Biochemist: The target is a Peptidase M41 FtsH extracellular domain-containing protein from Chamaesiphon polymorphus: MTIVTIASACDTTFFQKSDSVTNTLAYPEFIAKVKQKQIEKAGISADRTQALVEAKDGKKTIVKLSPDDSQLINILTENAVDIYVIPVRNFNK

The starting nanobody, numbered sequentially along the chain: QVQLVQSGGGLVQAGGSLRLSCAASVRSFSRWLMGWYRQAPGKQRELVADIFYFEQNNYADSGKGRFTISRDNAKNTVYLQMNRLKPEDTAVYYCHAVRSRNPASHAWGQGTQVTVSS

In silico complex, binder last:
Amino acid sequence: MTIVTIASACDTTFFQKSDSVTNTLAYPEFIAKVKQKQIEKAGISADRTQALVEAKDGKKTIVKLSPDDSQLINILTENAVDIYVIPVRNFNK
Amino acid sequence: QVQLVQSGGGLVQAGGSLRLSCAASVRSFSRWLMGWYRQAPGKQRELVADIFYFEQNNYADSGKGRFTISRDNAKNTVYLQMNRLKPEDTAVYYCHAVRSRNPASHAWGQGTQVTVSS
Repeated sequence: MTIVTIASACDTTFFQKSDSVTNTLAYPEFIAKVKQKQIEKAGISADRTQALVEAKDGKKTIVKLSPDDSQLINILTENAVDIYVIPVRNFNK
Repeated sequence: QVQLVQSGGGLVQAGGSLRLSCAASVRSFSRWLMGWYRQAPGKQRELVADIFYFEQNNYADSGKGRFTISRDNAKNTVYLQMNRLKPEDTAVYYCHAVRSRNPASHAWGQGTQVTVSS
């Protein structure tokens, strides 16, 4: 008797996101949420092209960083966001 | 408590070089993200270069090819070598240190004026 549980344990309802590829957040919207103190953590890729962002409510999104990212660290630190770095190798997996 | 003490800077003619240093009074310095920022009069503070604990460097376009960030983990120090300086490099330069997790910590150095005369 073999019981195999594969990835369906949390699928108790019909809640399909058939077109979803990624959960993303536009850069201006991300900055607005930071200034509203709604962001808890930001994991910045080592090449500074992307951030894995965690809101205070636990929601996680990916943000493509903009050409203005020379201001990003200042904005994050002024709004008490926990900044960490994600190595490029781990980000590309 | 994190203290960042900067040294270097000053007045230099265009085409010259300067080396900025920033010594950090921290444990486990190798686990800190270190960076150099600058603020010109009337402008927001902007990234110049940073260096991670994996020694992956990142440079802003304004200094790419002219500036080199490096770190010496034995001395708890990060450096910015600035070559072929231009008047538009005139700014106050700040060292920045960031560490994640319990509690998150960050600090700025006191700032060092760099003035490049034409």

Structural biologist: Every structure and effect here comes from computational prediction, with nothing measured in a lab.

Biochemist: What does A104L do in the binder's CDR3?

Structural biologist: It is predicted to be tolerated, without a gain, so the starting design remains the incumbent. Ala104 rests against the target's Asp82, whereas the longer leucine meets Ala80. Binder Val98 and Ser100 also add contacts, to no net benefit.

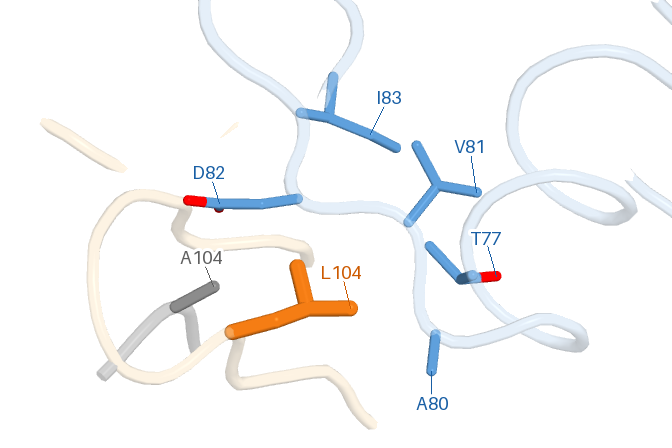
A104L beside target Ala80 and Asp82, with the old side chain gray, the new one orange and target residues blue. Only one of the repeated predictions is pictured each time, with dashes for its possible hydrogen bonds; the description keeps to bonds found in a majority of the models.

Biochemist: And R101G/A104R, in the same loop?

Structural biologist: This variant ranks better and becomes the incumbent. Arg101 only grazes the target's Asp82, but glycine hydrogen-bonds to it through its backbone. Arg104 gives up alanine's Asp82 contact, and the pose shifts, bringing binder Phe52 against target Ile73. Glycine's flexibility may let the loop settle closer, though neither edit is isolated.

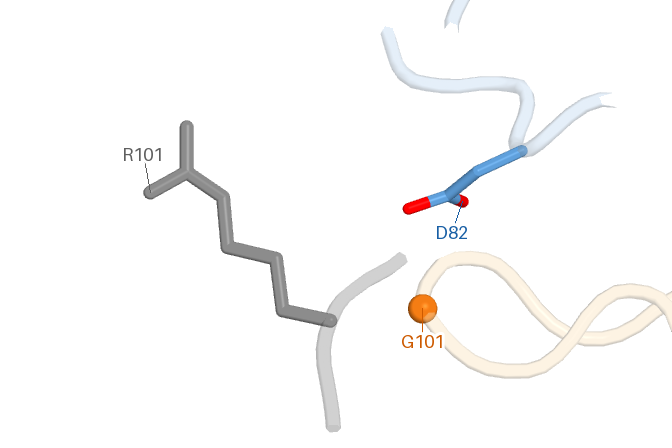
R101G with target Asp82.

Biochemist: What about S100V, next door?

Structural biologist: The model makes it less likely to bind. Ser100 hydrogen-bonds to the backbone of Ile83, in a target strand. Valine has no hydroxyl and leans on Tyr84 instead. Binder Gly101 picks up a backbone bond to Ile83, but Phe52 loses contacts. A small polar side chain seems to suit this strand better.

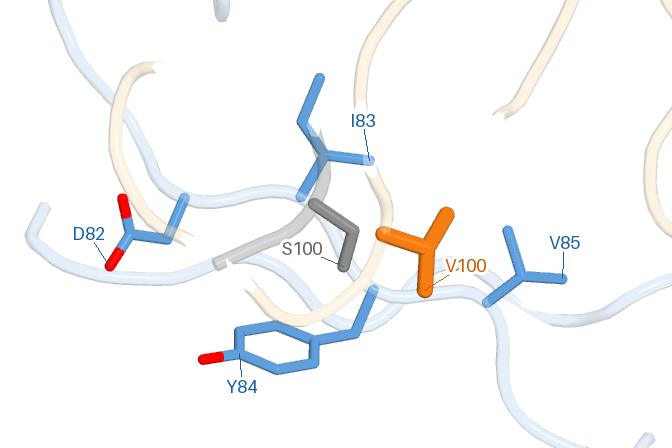
S100V with target Asp82, Ile83, Tyr84 and Val85.

Biochemist: How does N57T fare in CDR2?

Structural biologist: It is expected to be a stronger binder, and is carried forward. Asparagine and threonine both just brush the target's Arg48, so contacts don't explain the gain. A beta-branched residue might steady the local backbone.

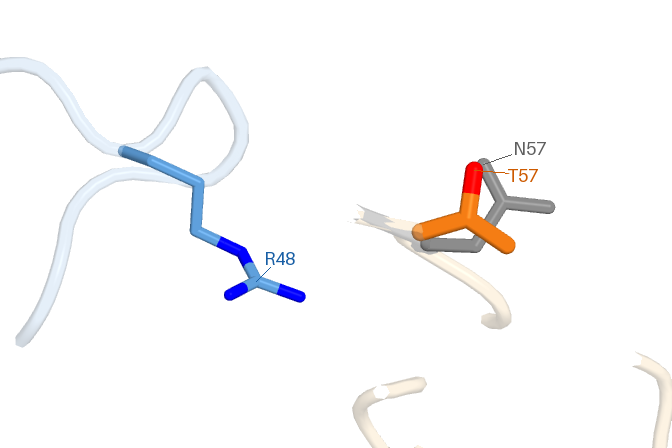
N57T near target Arg48.

Biochemist: What happens with V98I/N102Y in CDR3?

Structural biologist: The pair ranks far worse. Val98 touches the target's helix at Thr77, while isoleucine reaches Ile83. Tyr102 loses asparagine's faint contact with Asp82. The pose moves, and binder Tyr53 and Ser100 lose their hydrogen bonds to the target's backbone. Added bulk at either position could be responsible.

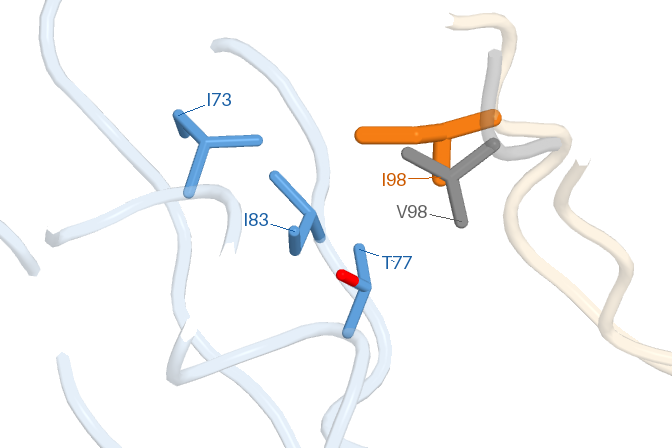
V98I among target Ile73, Thr77 and Ile83.

Biochemist: And Q56N/N58K/S105K, across CDR2 and CDR3?

Structural biologist: Together they are predicted to be advantageous, giving a new incumbent. Asn56 keeps glutamine's backbone hydrogen bond to target Arg48, adds another to that residue, and bonds to the backbone of Ala46. Lys58 lies against Arg48 as asparagine does, and position 105 makes no lasting contact either way. The shorter amide may fit this target loop better, but the credit belongs to the set.

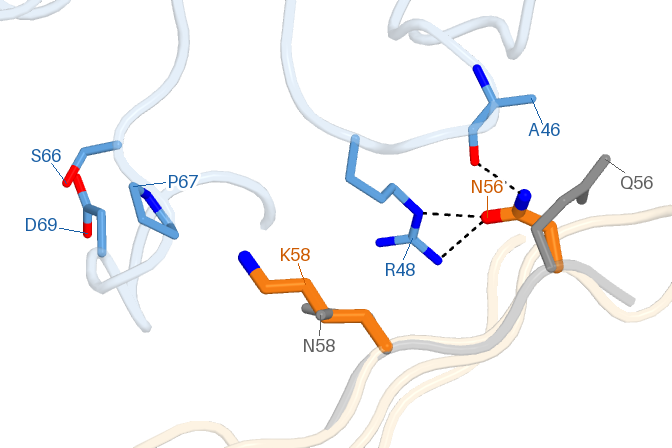
Q56N and N58K near target Ala46, Arg48 and Pro67, with the old binder overlaid on the new pose.

Biochemist: What does T57I do?

Structural biologist: The ranking is essentially unchanged, so threonine stays. Isoleucine also only skims target Arg48, while its binder neighbours add contacts with Ala46 and Pro67. Threonine's hydroxyl appears dispensable, and the two residues share beta-branching.

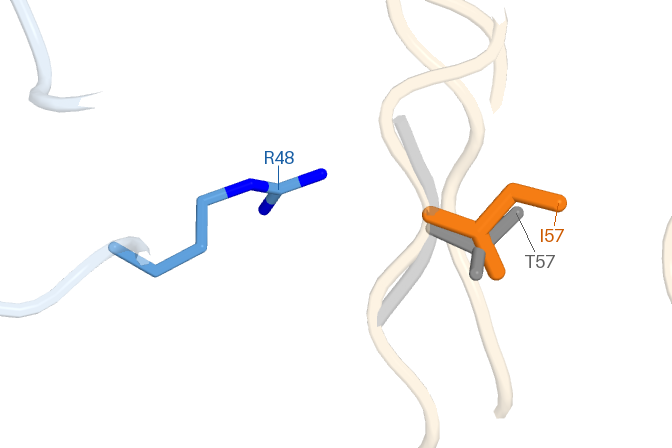
T57I near target Arg48.

Biochemist: How about R31I/D50N/G101N, one edit in each CDR?

Structural biologist: That variant is much less likely to bind, by the model, which cannot place it reliably. In the incumbent, Arg31 has no stable contact, Asp50 forms a salt bridge with target Arg48, and Gly101 bonds to Asp82. Removing the charge or crowding the glycine site could each explain the result.

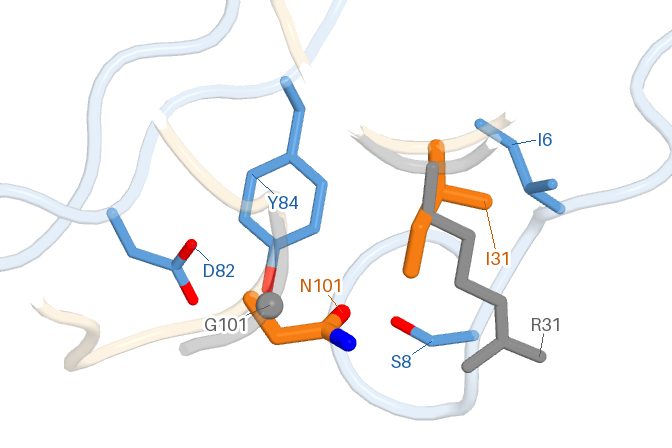
G101N and R31I, overlaid on the earlier design's pose, near target Ile6, Ser8, Asp82 and Tyr84.

Biochemist: What about P103L in CDR3?

Structural biologist: It is expected to be a weaker binder. Pro103 nestles against the target's Ala80, Val81 and Asp82, whereas leucine hardly reaches Asp82. Binder Gly101 also loses its Asp82 bond, and His96 leaves Thr77. Proline's ring probably holds the loop in a shape that supports these contacts.

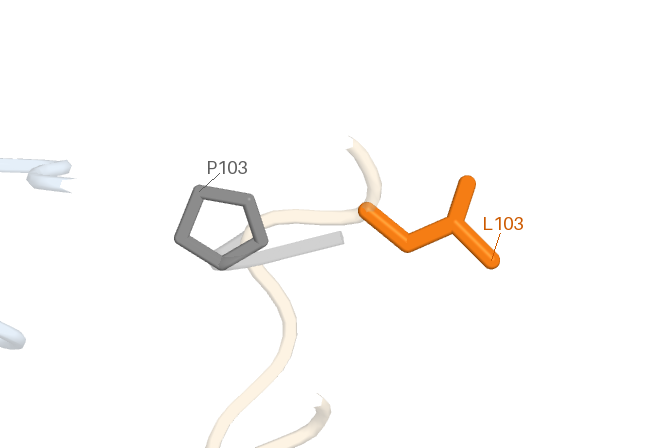
P103L, with the old binder overlaid on the new pose and no target residue close enough to draw.

Biochemist: And F52L/G101Y?

Structural biologist: They are predicted to be severely damaging. In CDR2, Phe52 spans the target's Arg48, Ile73 and Val85; leucine keeps only Val85 and adds Ala46. Tyr101 trades the Asp82 bond for a backbone bond to Val85 and contacts with Ile86 and Pro87. The pose shifts, so these new contacts may reflect a displaced binder.

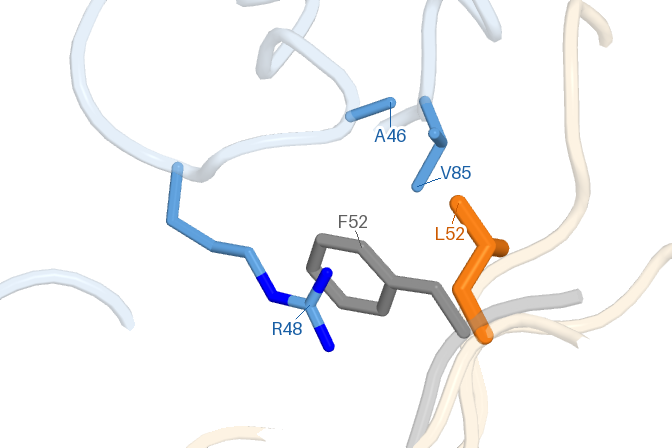
F52L near target Ala46, Arg48 and Val85, with the old binder overlaid on the new pose.

Biochemist: How does F52A/K58L/N102H compare?

Structural biologist: It ranks worse than the incumbent. Ala52 retains only target Val85, Leu58 still lies on Arg48, and His102 stays as marginal to Asp82 as asparagine. Binder Asn56 also loses its backbone bond to Arg48. The missing aromatic ring is a plausible cause, though it is not isolated.

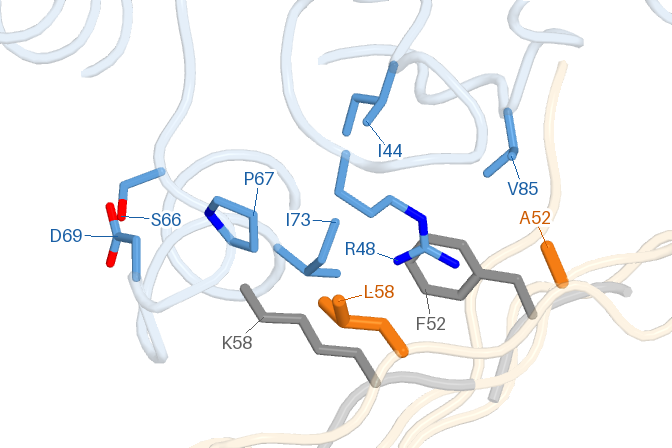
F52A and K58L with target residues including Arg48, Ile73 and Val85.

Biochemist: What comes of R31K/Y53F/F54V, in CDR1 and CDR2?

Structural biologist: The set is predicted to be tolerated, and the incumbent stands. Position 31 stays clear of the target. Phe53 loses tyrosine's hydrogen bond to the Val85 backbone but still lies against that residue, and Val54 gives up phenylalanine's contact with Ile3. Neither lost interaction looks essential, although binder Phe52 gains a contact with Ile44 that may compensate.

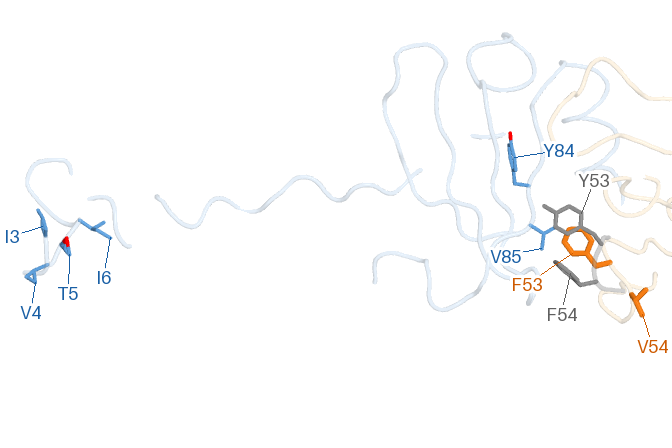
Y53F and F54V near target Ile3, Tyr84 and Val85.

Biochemist: And Y53W/P103L?

Structural biologist: By the model, this one is less likely to bind. Trp53 covers target Tyr84 and Val85 without tyrosine's hydrogen bond, and Leu103 keeps none of proline's contacts. P103L ranks worse alone, so tryptophan need not be at fault, but it offers no rescue.

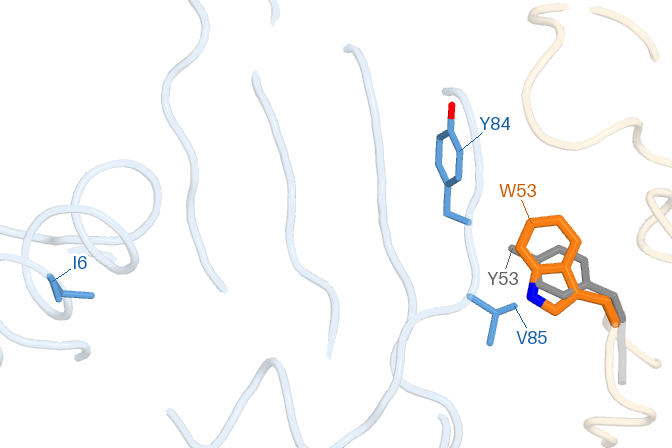
Y53W with target Ile6, Tyr84 and Val85.

Biochemist: What about D50I/K58D/P103F?

Structural biologist: It ranks far worse, with no trustworthy placement on the target. Isoleucine cannot form Asp50's salt bridge to target Arg48, aspartate reverses the charge of Lys58 beside it, and phenylalanine replaces the proline that meets Ala80 through Asp82. Their separate shares are unknown.

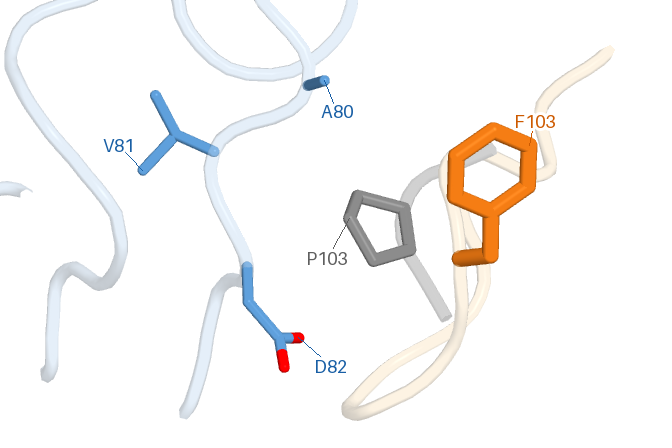
P103F, overlaid on the earlier design's pose, near target Ala80, Val81 and Asp82.

Biochemist: What does D50E do alone?

Structural biologist: A weaker binder is expected. Glutamate keeps the salt bridge with target Arg48 and also presses against it. Charge alone therefore seems insufficient: the extra methylene may spoil the spacing that aspartate provides.

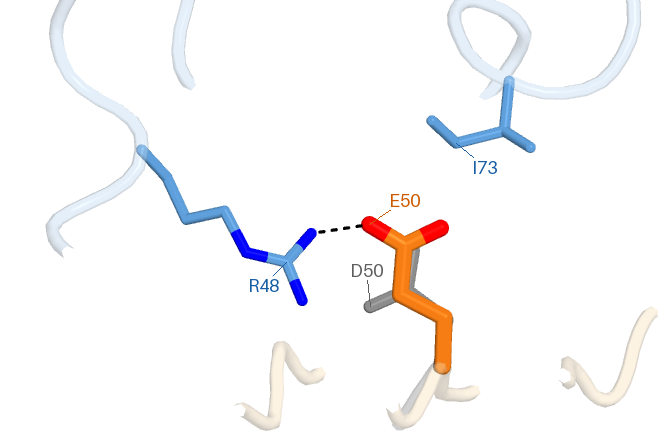
D50E with target Arg48 and Ile73.

Biochemist: And F54M in CDR2?

Structural biologist: It ranks level with the incumbent and is not kept. Methionine loses phenylalanine's contact with target Ile3, as valine does. That contact near the target's N-terminus appears to contribute little.

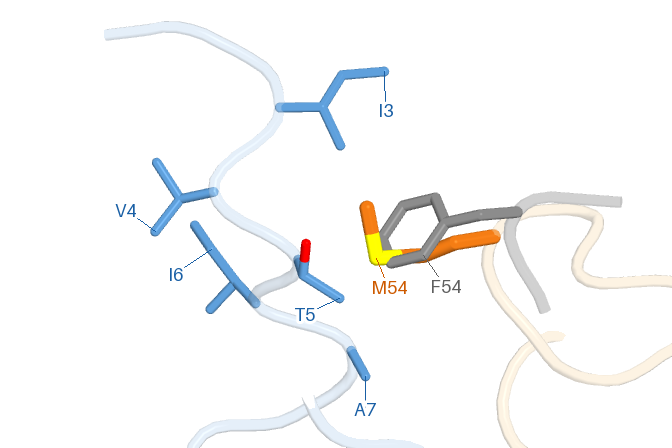
F54M near target Ile3 through Ala7.

Biochemist: How does P103M fare?

Structural biologist: It is predicted to be damaging. Methionine keeps proline's contacts with target Ala80, Val81 and Asp82, and adds a backbone hydrogen bond to Asp82. Binder Gly101, however, switches its bond from Asp82 to Ile83. As with leucine, losing the ring disturbs a neighbour, suggesting that loop shape matters more than contact alone.

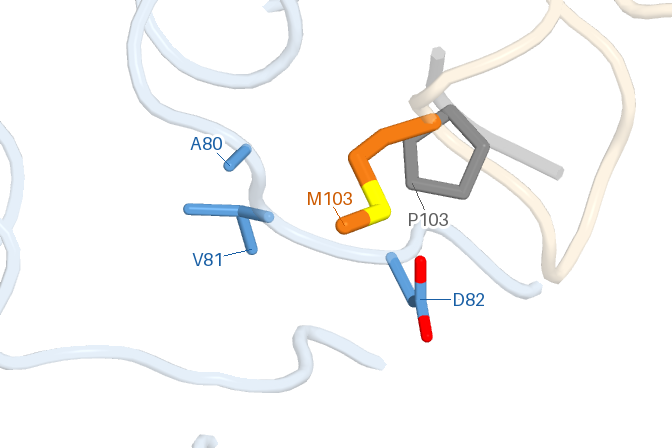
P103M with target Ala80, Val81 and Asp82.

Biochemist: Which design is best overall?

Structural biologist: The incumbent carrying R101G/A104R, N57T and Q56N/N58K/S105K. It ranks far better than the start and has a confidently predicted interface: QVQLVQSGGGLVQAGGSLRLSCAASVRSFSRWLMGWYRQAPGKQRELVADIFYFENTKYADSGKGRFTISRDNAKNTVYLQMNRLKPEDTAVYYCHAVRSGNPRKHAWGQGTQVTVSS

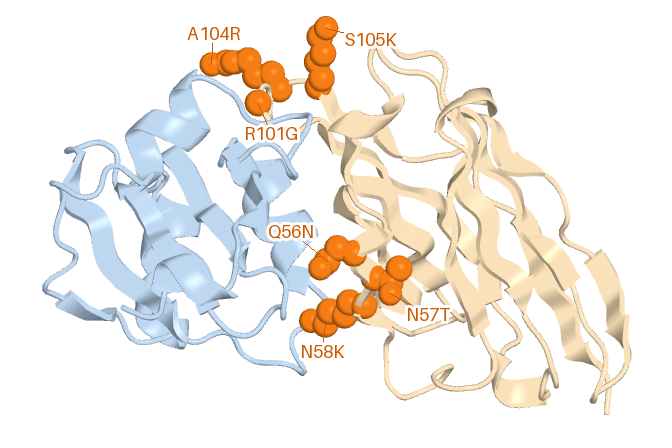
The final complex, with the target pale blue, the binder pale orange and side chains that differ from the start as orange spheres.

Biochemist: So what does this target want from a binder?

Structural biologist: The predictions favor CDR2 gathered around the target's Arg48: a short acid at binder position 50, an aromatic ring at 52 that also reaches Ile73 and Val85, and a short hydrogen-bonding amide at 56. Threonine or isoleucine suits 57. In CDR3, they favor Ser100 bonding to the target's Ile83 backbone, Gly101 bonding to Asp82, and Pro103 against Ala80 through Asp82, while His96, Val98 and His106 meet Thr77. The preferences at 52, 56, 98 and 101 rest on combined edits and are less certain.

Binder position 54 appears permissive, and 53 can apparently do without its hydroxyl. The predictions argue against lengthening or neutralizing Asp50, shrinking Phe52, putting a hydrophobic residue at 100, adding bulk at 101, or replacing Pro103.